The target is a thiol:disulfide interchange protein DsbD N-terminal domain-containing protein from Okeania, or possibly one domain of it: MNIQTNLNKAFSFSLVALSATSLSFATITPVKVAFARPAQVKFQALVSPRLINKGMNGRWNLQWKVNGWLYKGRLKMDGNLGTMVVNVTGPNGRRVDAEQRMNMHPERNGYTLQGNRPTYPGRNAINLDYQADSFHVELDDSGNWSMKNCSDDSGCIPVKVTQINSGLTHRY

The starting design is a 73-residue minibinder: SRTEDELEISKRDEAEIRRLIRELEAEYARNSASGDADDQAEAAILAIYISRLRKDLRRTQQLIRRYKRELAQ

The two are predicted to dock like this:
């Protein structure tokens, strides 16, 4: 048994079981999750994997909401690989933070940006209180990045995407 | 290479996730067999965590297959 399991159980289960009752109840409306429609295939033919890898390089602020929970992601991409730190604030002020490795790959309609193995930020310790994020990414008709956060059992939620200026604006 | 490094990391992640699932499943079995209401509540939380880890395991395995294909090209 590794130390992460014991620490997470002793800390997370005690507090999560007692105070997360409202969190679990707040997120328990999964009836709609089974019916996400397949993405349109035609759009995938228009987007080059090389262009997507270069077009998303850099740093991005992402923001989305799920049932009153506010997610703020700070994404750093280098080609098709990246890292995202997410700060989550609940409707009652509860906070959850996670860090994920991110991988971008093409699919039939656009691209998937997939998080893997969420940990506590700055630590190599699995964060059981966070479920890995999956984003659907497309270029819209105006040439802007369109992003949705999609779950296995729920539909997709629109994501506000803002590019952070490159480091050479340093700072003036 | 960068892909070789990512494949190695992903294989280590897979092993860690499998180990954690085994540990939580053992705790689940103990708590779900108890007649104590607190142990039953713990089992319900463990089931949620195990479900999340199994999804992460599937995604990690898909990533490993993708990297192996990239290296074979």
């Amino acid at each position: 048994m590794n130390i992460q399991t014991n620490l997470n159980k002793a800390f997370s289960f005690s507090l999560v079981a007692l105070s997360a009752t409202s969190l679990s109840f707040a997120t328990i409306t999964p009836v709609k999750v089974a019916f996400a429609r397949p993405a349109q295939v035609k759009f995938q033919a228009l987007v080059s994997p090389r262009l997507i890898n270069k077009g998303m390089n850099g740093r991005w602020n992402l923001q989305w909401k799920v049932n009153g929970w506010l997610y703020k992601g700070r994404l750093k991409m280098d080609g098709n690989l990246g890292t995202m730190v997410v700060n989550v604030t609940g409707p009652n002020g509860r906070r959850v933070d996670a860090e994920q490795r991110m991988n971008m790959h093409p699919e039939r309609n656009g691209y998937t940006l997939q998080g893997n193995r969420p940990t506590y930020p700055g630590r190599n310790a699995i964060n059981l209180d966070y479920q890995a994020d999956s984003f659907h990414v497309e270029l819209d008709d105006s040439g802007n990045w369109s992003m949705k956060n999609c779950s296995d059992d729920s539909g997709c939620i629109p994501v506000k995407v803002t590019q952070i200026n490159s480091g050479l604006t340093h700072r003036y | 290479s960068r892909t070789e490094d990512e494949l190695e990391i992903s294989k280590r992640d897979e092993a860690e996730i499998r180990r954690l699932i085994r540990e939580l499943e053992a705790e689940y079995a103990r708590n779900s067999a108890s007649g104590d209401a607190d142990d039953q509540a713990e089992a319900a939380i463990l089931a949620i965590y195990i479900s999340r880890l199994r999804k992460d395991l599937r995604r990690t395995q898909q990533l490993i297959r993708r990297y192996k294909r990239e290296l074979a090209q």

The site spans target strands carrying Asp78, Leu81, Arg101, Asn103, His105 and Gln114, and a stretch of loop where hydrophobic Ile126 and Leu128 lie between charged Arg117 and Asp129. The binder lays two helices across this surface, and each mutant is compared with the incumbent, the best design so far. All structures and outcomes here are computed predictions, not laboratory measurements.

If the binder takes on Glu42 to Val, in helix 2, its engagement with the target is predicted to suffer. Neither side chain makes a lasting contact, and the only gain is binder Leu53 meeting target Ile126, so the contacts do not explain the decline. Valine's poor fit to helices may contribute. The starting design stays.

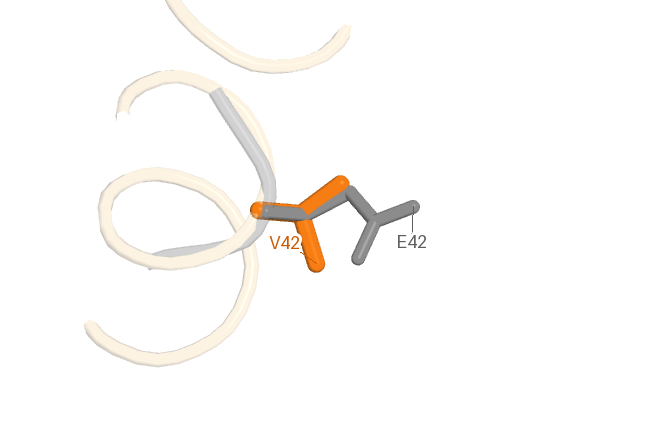
Glu42 to Val, with the old side chain gray and the new one orange; target residues, otherwise blue, are too distant to appear. Here and below, any dashes link polar atoms that lie close in one sampled model; the discussion ignores those that don't recur across predictions.

With Asp56 to Asn, in helix 2, the binder is predicted to hold the target more firmly. Both side chains hydrogen-bond to the backbone of target Arg117, so although the pose shifts, no new contact accounts for the gain. Possibly a neutral amide is easier to bury against the loop than a carboxylate. Asn56 is carried forward.

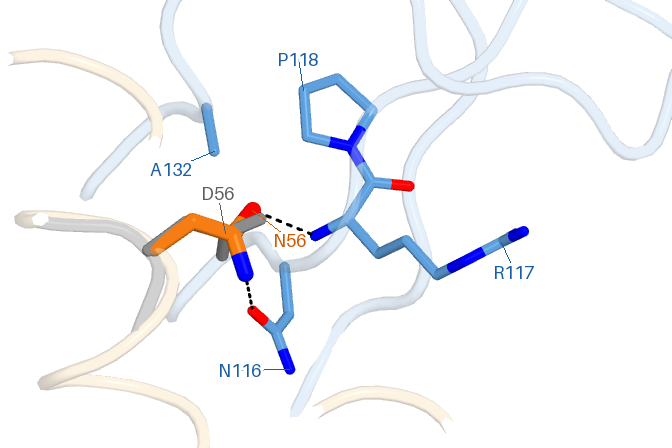
Asp56 to Asn, beside target Asn116, Arg117, Pro118 and Ala132.

Swapped into the incumbent, Tyr49 to Arg in helix 2 boosts predicted binding. The tyrosine lies against target Leu128 and hydrogen-bonds to target Asp129. Arginine keeps the leucine contact and makes a salt bridge to the aspartate, probably a better match for a greasy patch beside a negative charge. As the pose adjusts, binder Leu24, Arg52 and Lys55 reach target Leu128, Asp129 and Gln131, respectively. Arg49 is kept.

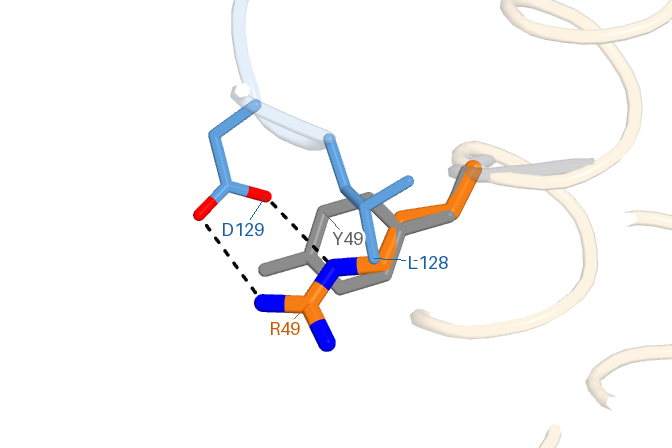
Tyr49 to Arg, with target Leu128 and Asp129.

When Ala26 to Gly is introduced into helix 1, modelled binding holds steady. The pose moves, but neither residue has a persistent partner on the target. Glycine usually costs a helix some stability, yet no penalty is apparent here. The incumbent keeps Ala26.

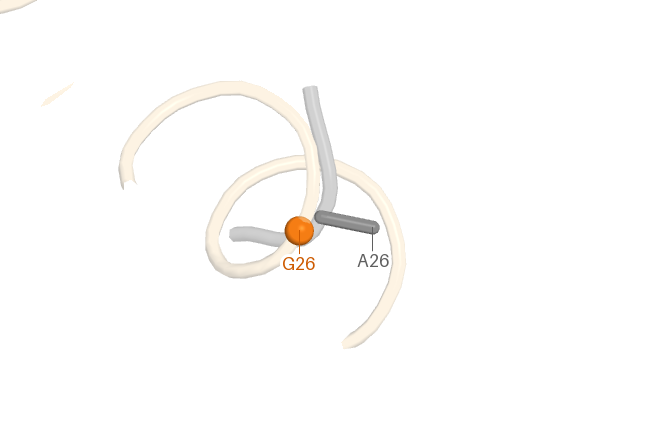
Ala26 to Gly, with no target residue near enough to draw.

If Glu6 to Asp goes ahead in helix 1, the incumbent is expected to remain the better binder. The glutamate rests on target Leu81 and forms a salt bridge with target Arg101. Aspartate has the same charge but is a methylene shorter, and it loses the bridge and only grazes the leucine. Binder Arg2 also lets go of target Leu81 and the Asp78 backbone in the shifted pose. Reach seems to matter here, and Glu6 stays.

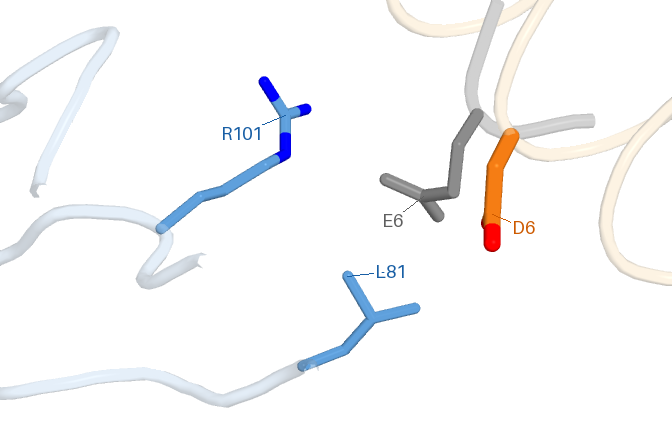
Glu6 to Asp, with target Leu81 and Arg101.

If the binder takes on Glu16 to Leu, further along helix 1, its engagement is predicted to weaken. Leucine preserves the contact with target Ile126 but cannot replace the salt bridge to target Arg117. The binder also resettles, its Asn56 trading the hydrogen bond to the Arg117 backbone for contact with target Pro118. The lost polar interactions are the likely cost, and the replacement is dropped.

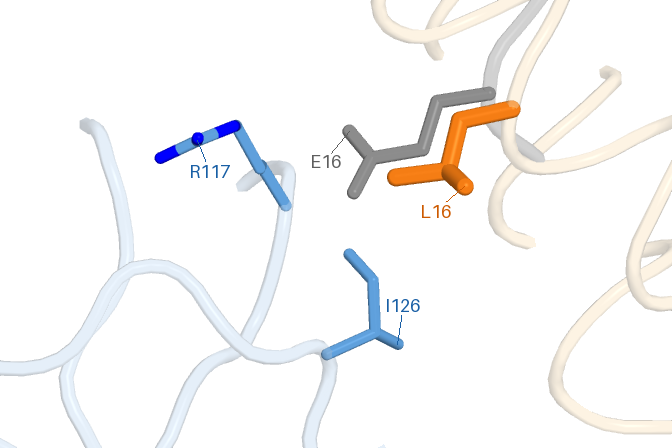
Glu16 to Leu, with target Arg117 and Ile126.

With Arg52 to Ile, in helix 2, the binder is modelled as gripping the target more tightly. Isoleucine gives up arginine's hydrogen bond to the backbone of target Leu128 while still lying against target Asp129 and Gln131. In the new pose, binder Asn56 leaves the target's Arg117 backbone, hydrogen-bonds to that of Tyr130 and Ala132, and touches Gln131. Binder Arg2 loses its polar links to target Asp78. The compact side chain may let the helix seat better on the loop, so the benefit could be largely indirect. Ile52 joins Asn56 and Arg49 in the incumbent.

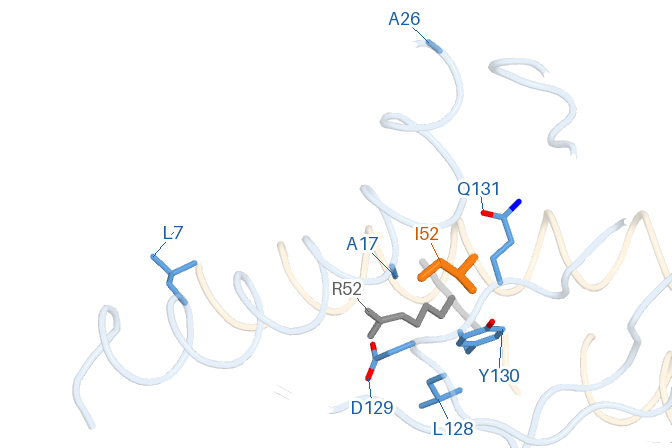
Arg52 to Ile, among target residues including Leu128, Asp129, Tyr130 and Gln131.

Swapped into this new incumbent, Glu16 to Leu impairs predicted binding once more. Again the contact with target Ile126 survives and the salt bridge to target Arg117 goes. The pose shifts and binder Leu24 comes off target Leu128, while binder Arg2 finds the backbone of target Asp78 and binder Leu63 meets target Asn116. The same result in two backgrounds strengthens the inference that the charge matters. Glu16 stays.

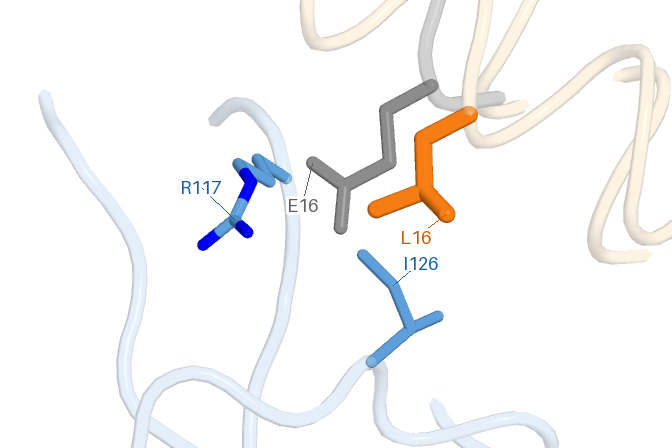
Glu16 to Leu in the Ile52 background, with target Arg117 and Ile126.

When Tyr67 to Phe is introduced near the end of helix 2, computed binding is essentially unchanged. Removing the hydroxyl removes the hydrogen bond to target Asn103, but the ring sits against that residue instead. With the change in pose, binder Leu63 meets target Gln114 and Asn116, and binder Arg2 bonds to the backbone of target Asp78. The hydroxyl looks dispensable, but with nothing gained, Tyr67 remains.

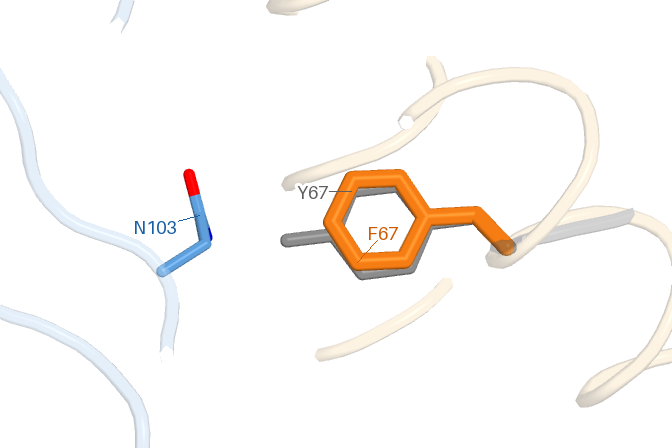
Tyr67 to Phe, beside target Asn103.

If Ile48 to Met goes ahead in helix 2, the mutant is expected to match the incumbent. Isoleucine has no consistent contact, whereas the longer methionine reaches target Phe13, and the shifted pose pairs binder Arg66 with target Glu107. These additions outside the main site apparently contribute little, so Ile48 is retained.

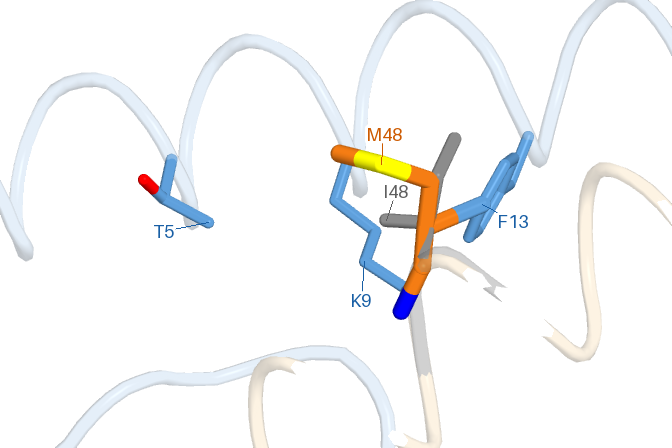
Ile48 to Met, with target Thr5, Lys9 and Phe13.

If the binder takes on Asp38 to Glu, early in helix 2, its engagement is predicted to be preserved. The pose changes, but neither acid settles on the target. Lengthening a side chain that has no partner, without altering its charge, presumably matters little. Asp38 stays.

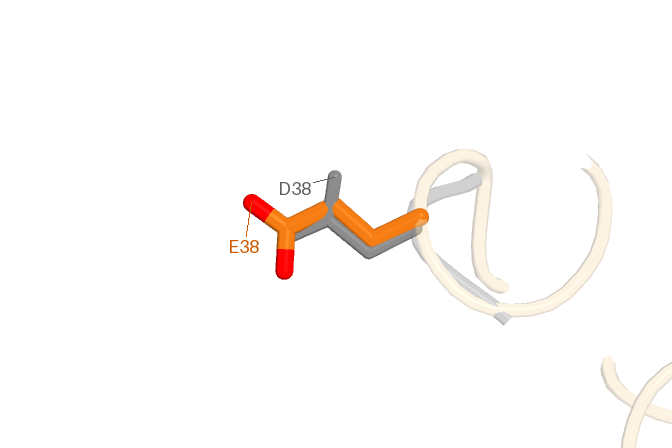
Asp38 to Glu, with no target residue within drawing range.

With Asp13 to Phe, in helix 1, the binder is predicted to hold the target about as firmly. The aspartate forms a salt bridge with target Arg117, while the ring spreads over target Arg117, Pro118 and Ile126. The neighbours rearrange too: binder Glu16 loses its bridge to that arginine, binder Glu6 picks one up, and binder Ile9 moves against it. Binder Leu24 and Ile52 part from target Leu128 and Gln131, respectively. Gains and losses seem to cancel, and the replacement is not adopted.

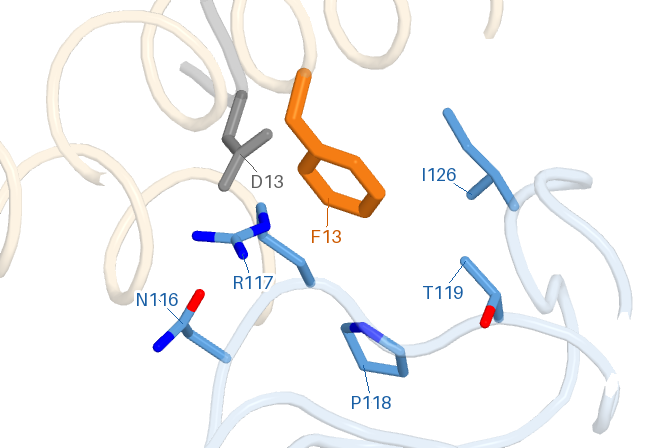
Asp13 to Phe, with target Asn116, Arg117, Pro118, Thr119 and Ile126.

Swapped into the incumbent, Asp13 to Tyr leaves modelled binding much as it is. Tyrosine gives up the salt bridge, covers target Arg117 and Ile126, and hydrogen-bonds to the backbone of target Pro118. As with phenylalanine, binder Glu6 takes over from Glu16 at target Arg117, and binder Leu24 leaves target Leu128. Both rings may be tolerated because the arginine still finds an acidic partner. Asp13 remains.

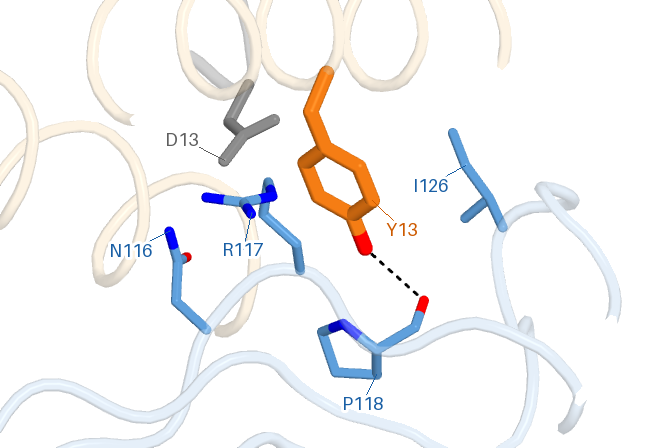
Asp13 to Tyr, with target Asn116, Arg117, Pro118 and Ile126.

When Leu53 to Ile is introduced into helix 2, predicted binding stays about level. Leucine sits against target Leu128, which the β-branched isomer only brushes, and binder Lys55 and Asn56 slip off target Gln131. Perhaps the other binder residues around that target leucine cover it well enough. The incumbent keeps Leu53.

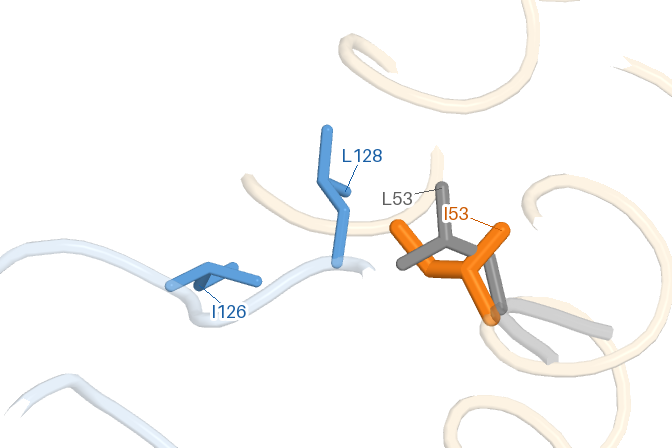
Leu53 to Ile, with target Ile126 and Leu128.

If Tyr67 to Ser goes ahead, the mutant is expected to bind about as well as the incumbent. The small serine loses the hydrogen bond to target Asn103 and finds no other partner. In the altered pose, binder Arg2 regains the backbone of target Asp78 and binder Asn56 loses touch with target Gln131. Taken with the phenylalanine mutant, this suggests that neither hydroxyl nor ring is essential. Tyr67 is left in place.

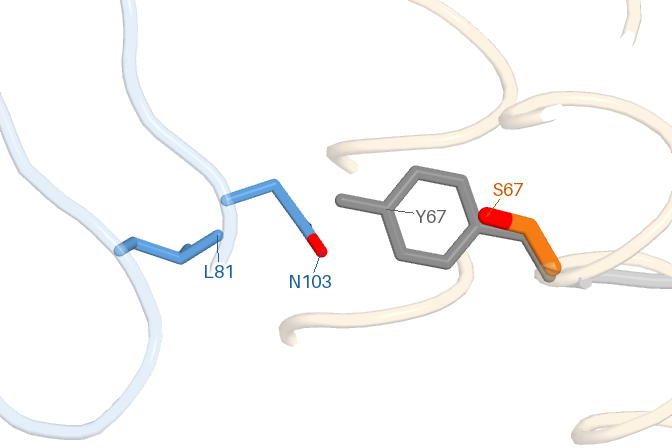
Tyr67 to Ser, with target Leu81 and Asn103.

If the binder takes on Arg49 to Asp, its engagement is predicted to be severely impaired. Aspartate still touches target Leu128 and even forms a salt bridge with target Lys9, but it puts a negative charge next to target Asp129, the arginine's former partner. Binder Ile52 also comes away from that aspartate, and binder Asn56 from target Gln131. Turning attraction into repulsion is the likely cause, consistent with neutral tyrosine also faring worse than arginine. Arg49 stays.

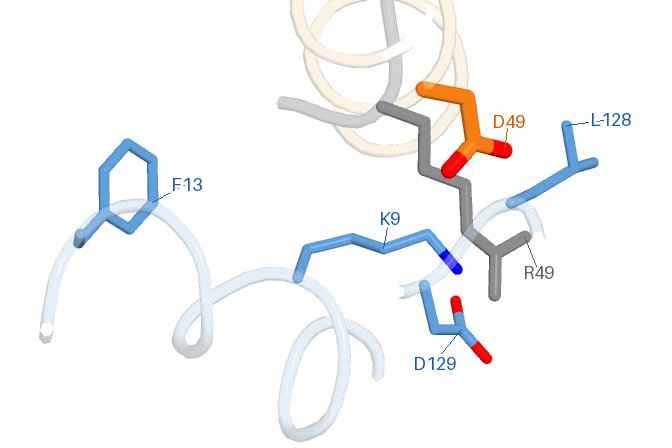
Arg49 to Asp, with target Lys9, Phe13, Leu128 and Asp129.

The best design overall carries Asp56 to Asn, Tyr49 to Arg and Arg52 to Ile. Its interface is confidently modelled, and it is predicted to bind far better than the start.

Its sequence is: SRTEDELEISKRDEAEIRRLIRELEAEYARNSASGDADDQAEAAILAIRISILRKNLRRTQQLIRRYKRELAQ

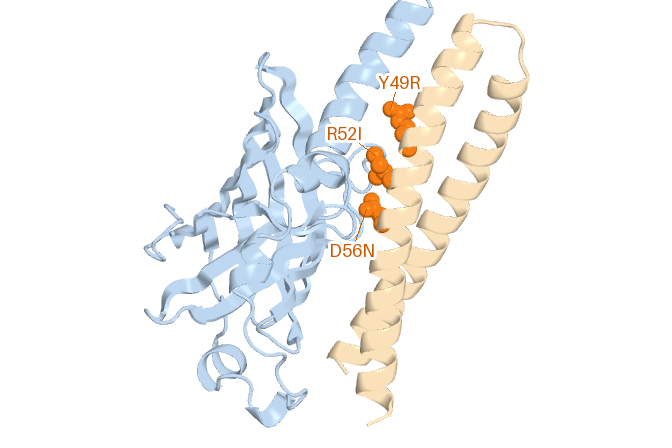
The final complex, with the target pale blue, the binder pale orange and the side chains that differ from the start as orange spheres.

The predictions favor a binder whose second helix fits the target loop from Leu128 to Ala132. That means a long, positive side chain at binder position 49 facing target Asp129, a compact hydrophobic one at 52, and a neutral amide at 56 to bond with the loop's backbone. On helix 1 they favor glutamates at 6 and 16, reaching target Arg101 and Arg117. Binder leucines 20, 24 and 53 cover target Ile126 and Leu128, though only 53 is probed, and it accepts isoleucine.

Binder positions 13, 26, 38, 48 and 67 tolerate the replacements tried without predicted benefit, even where new contacts appear. The changes to avoid are shortening the acid at 6, exchanging the acid at 16 for leucine, placing valine at 42 and, above all, putting a negative charge at 49 beside target Asp129.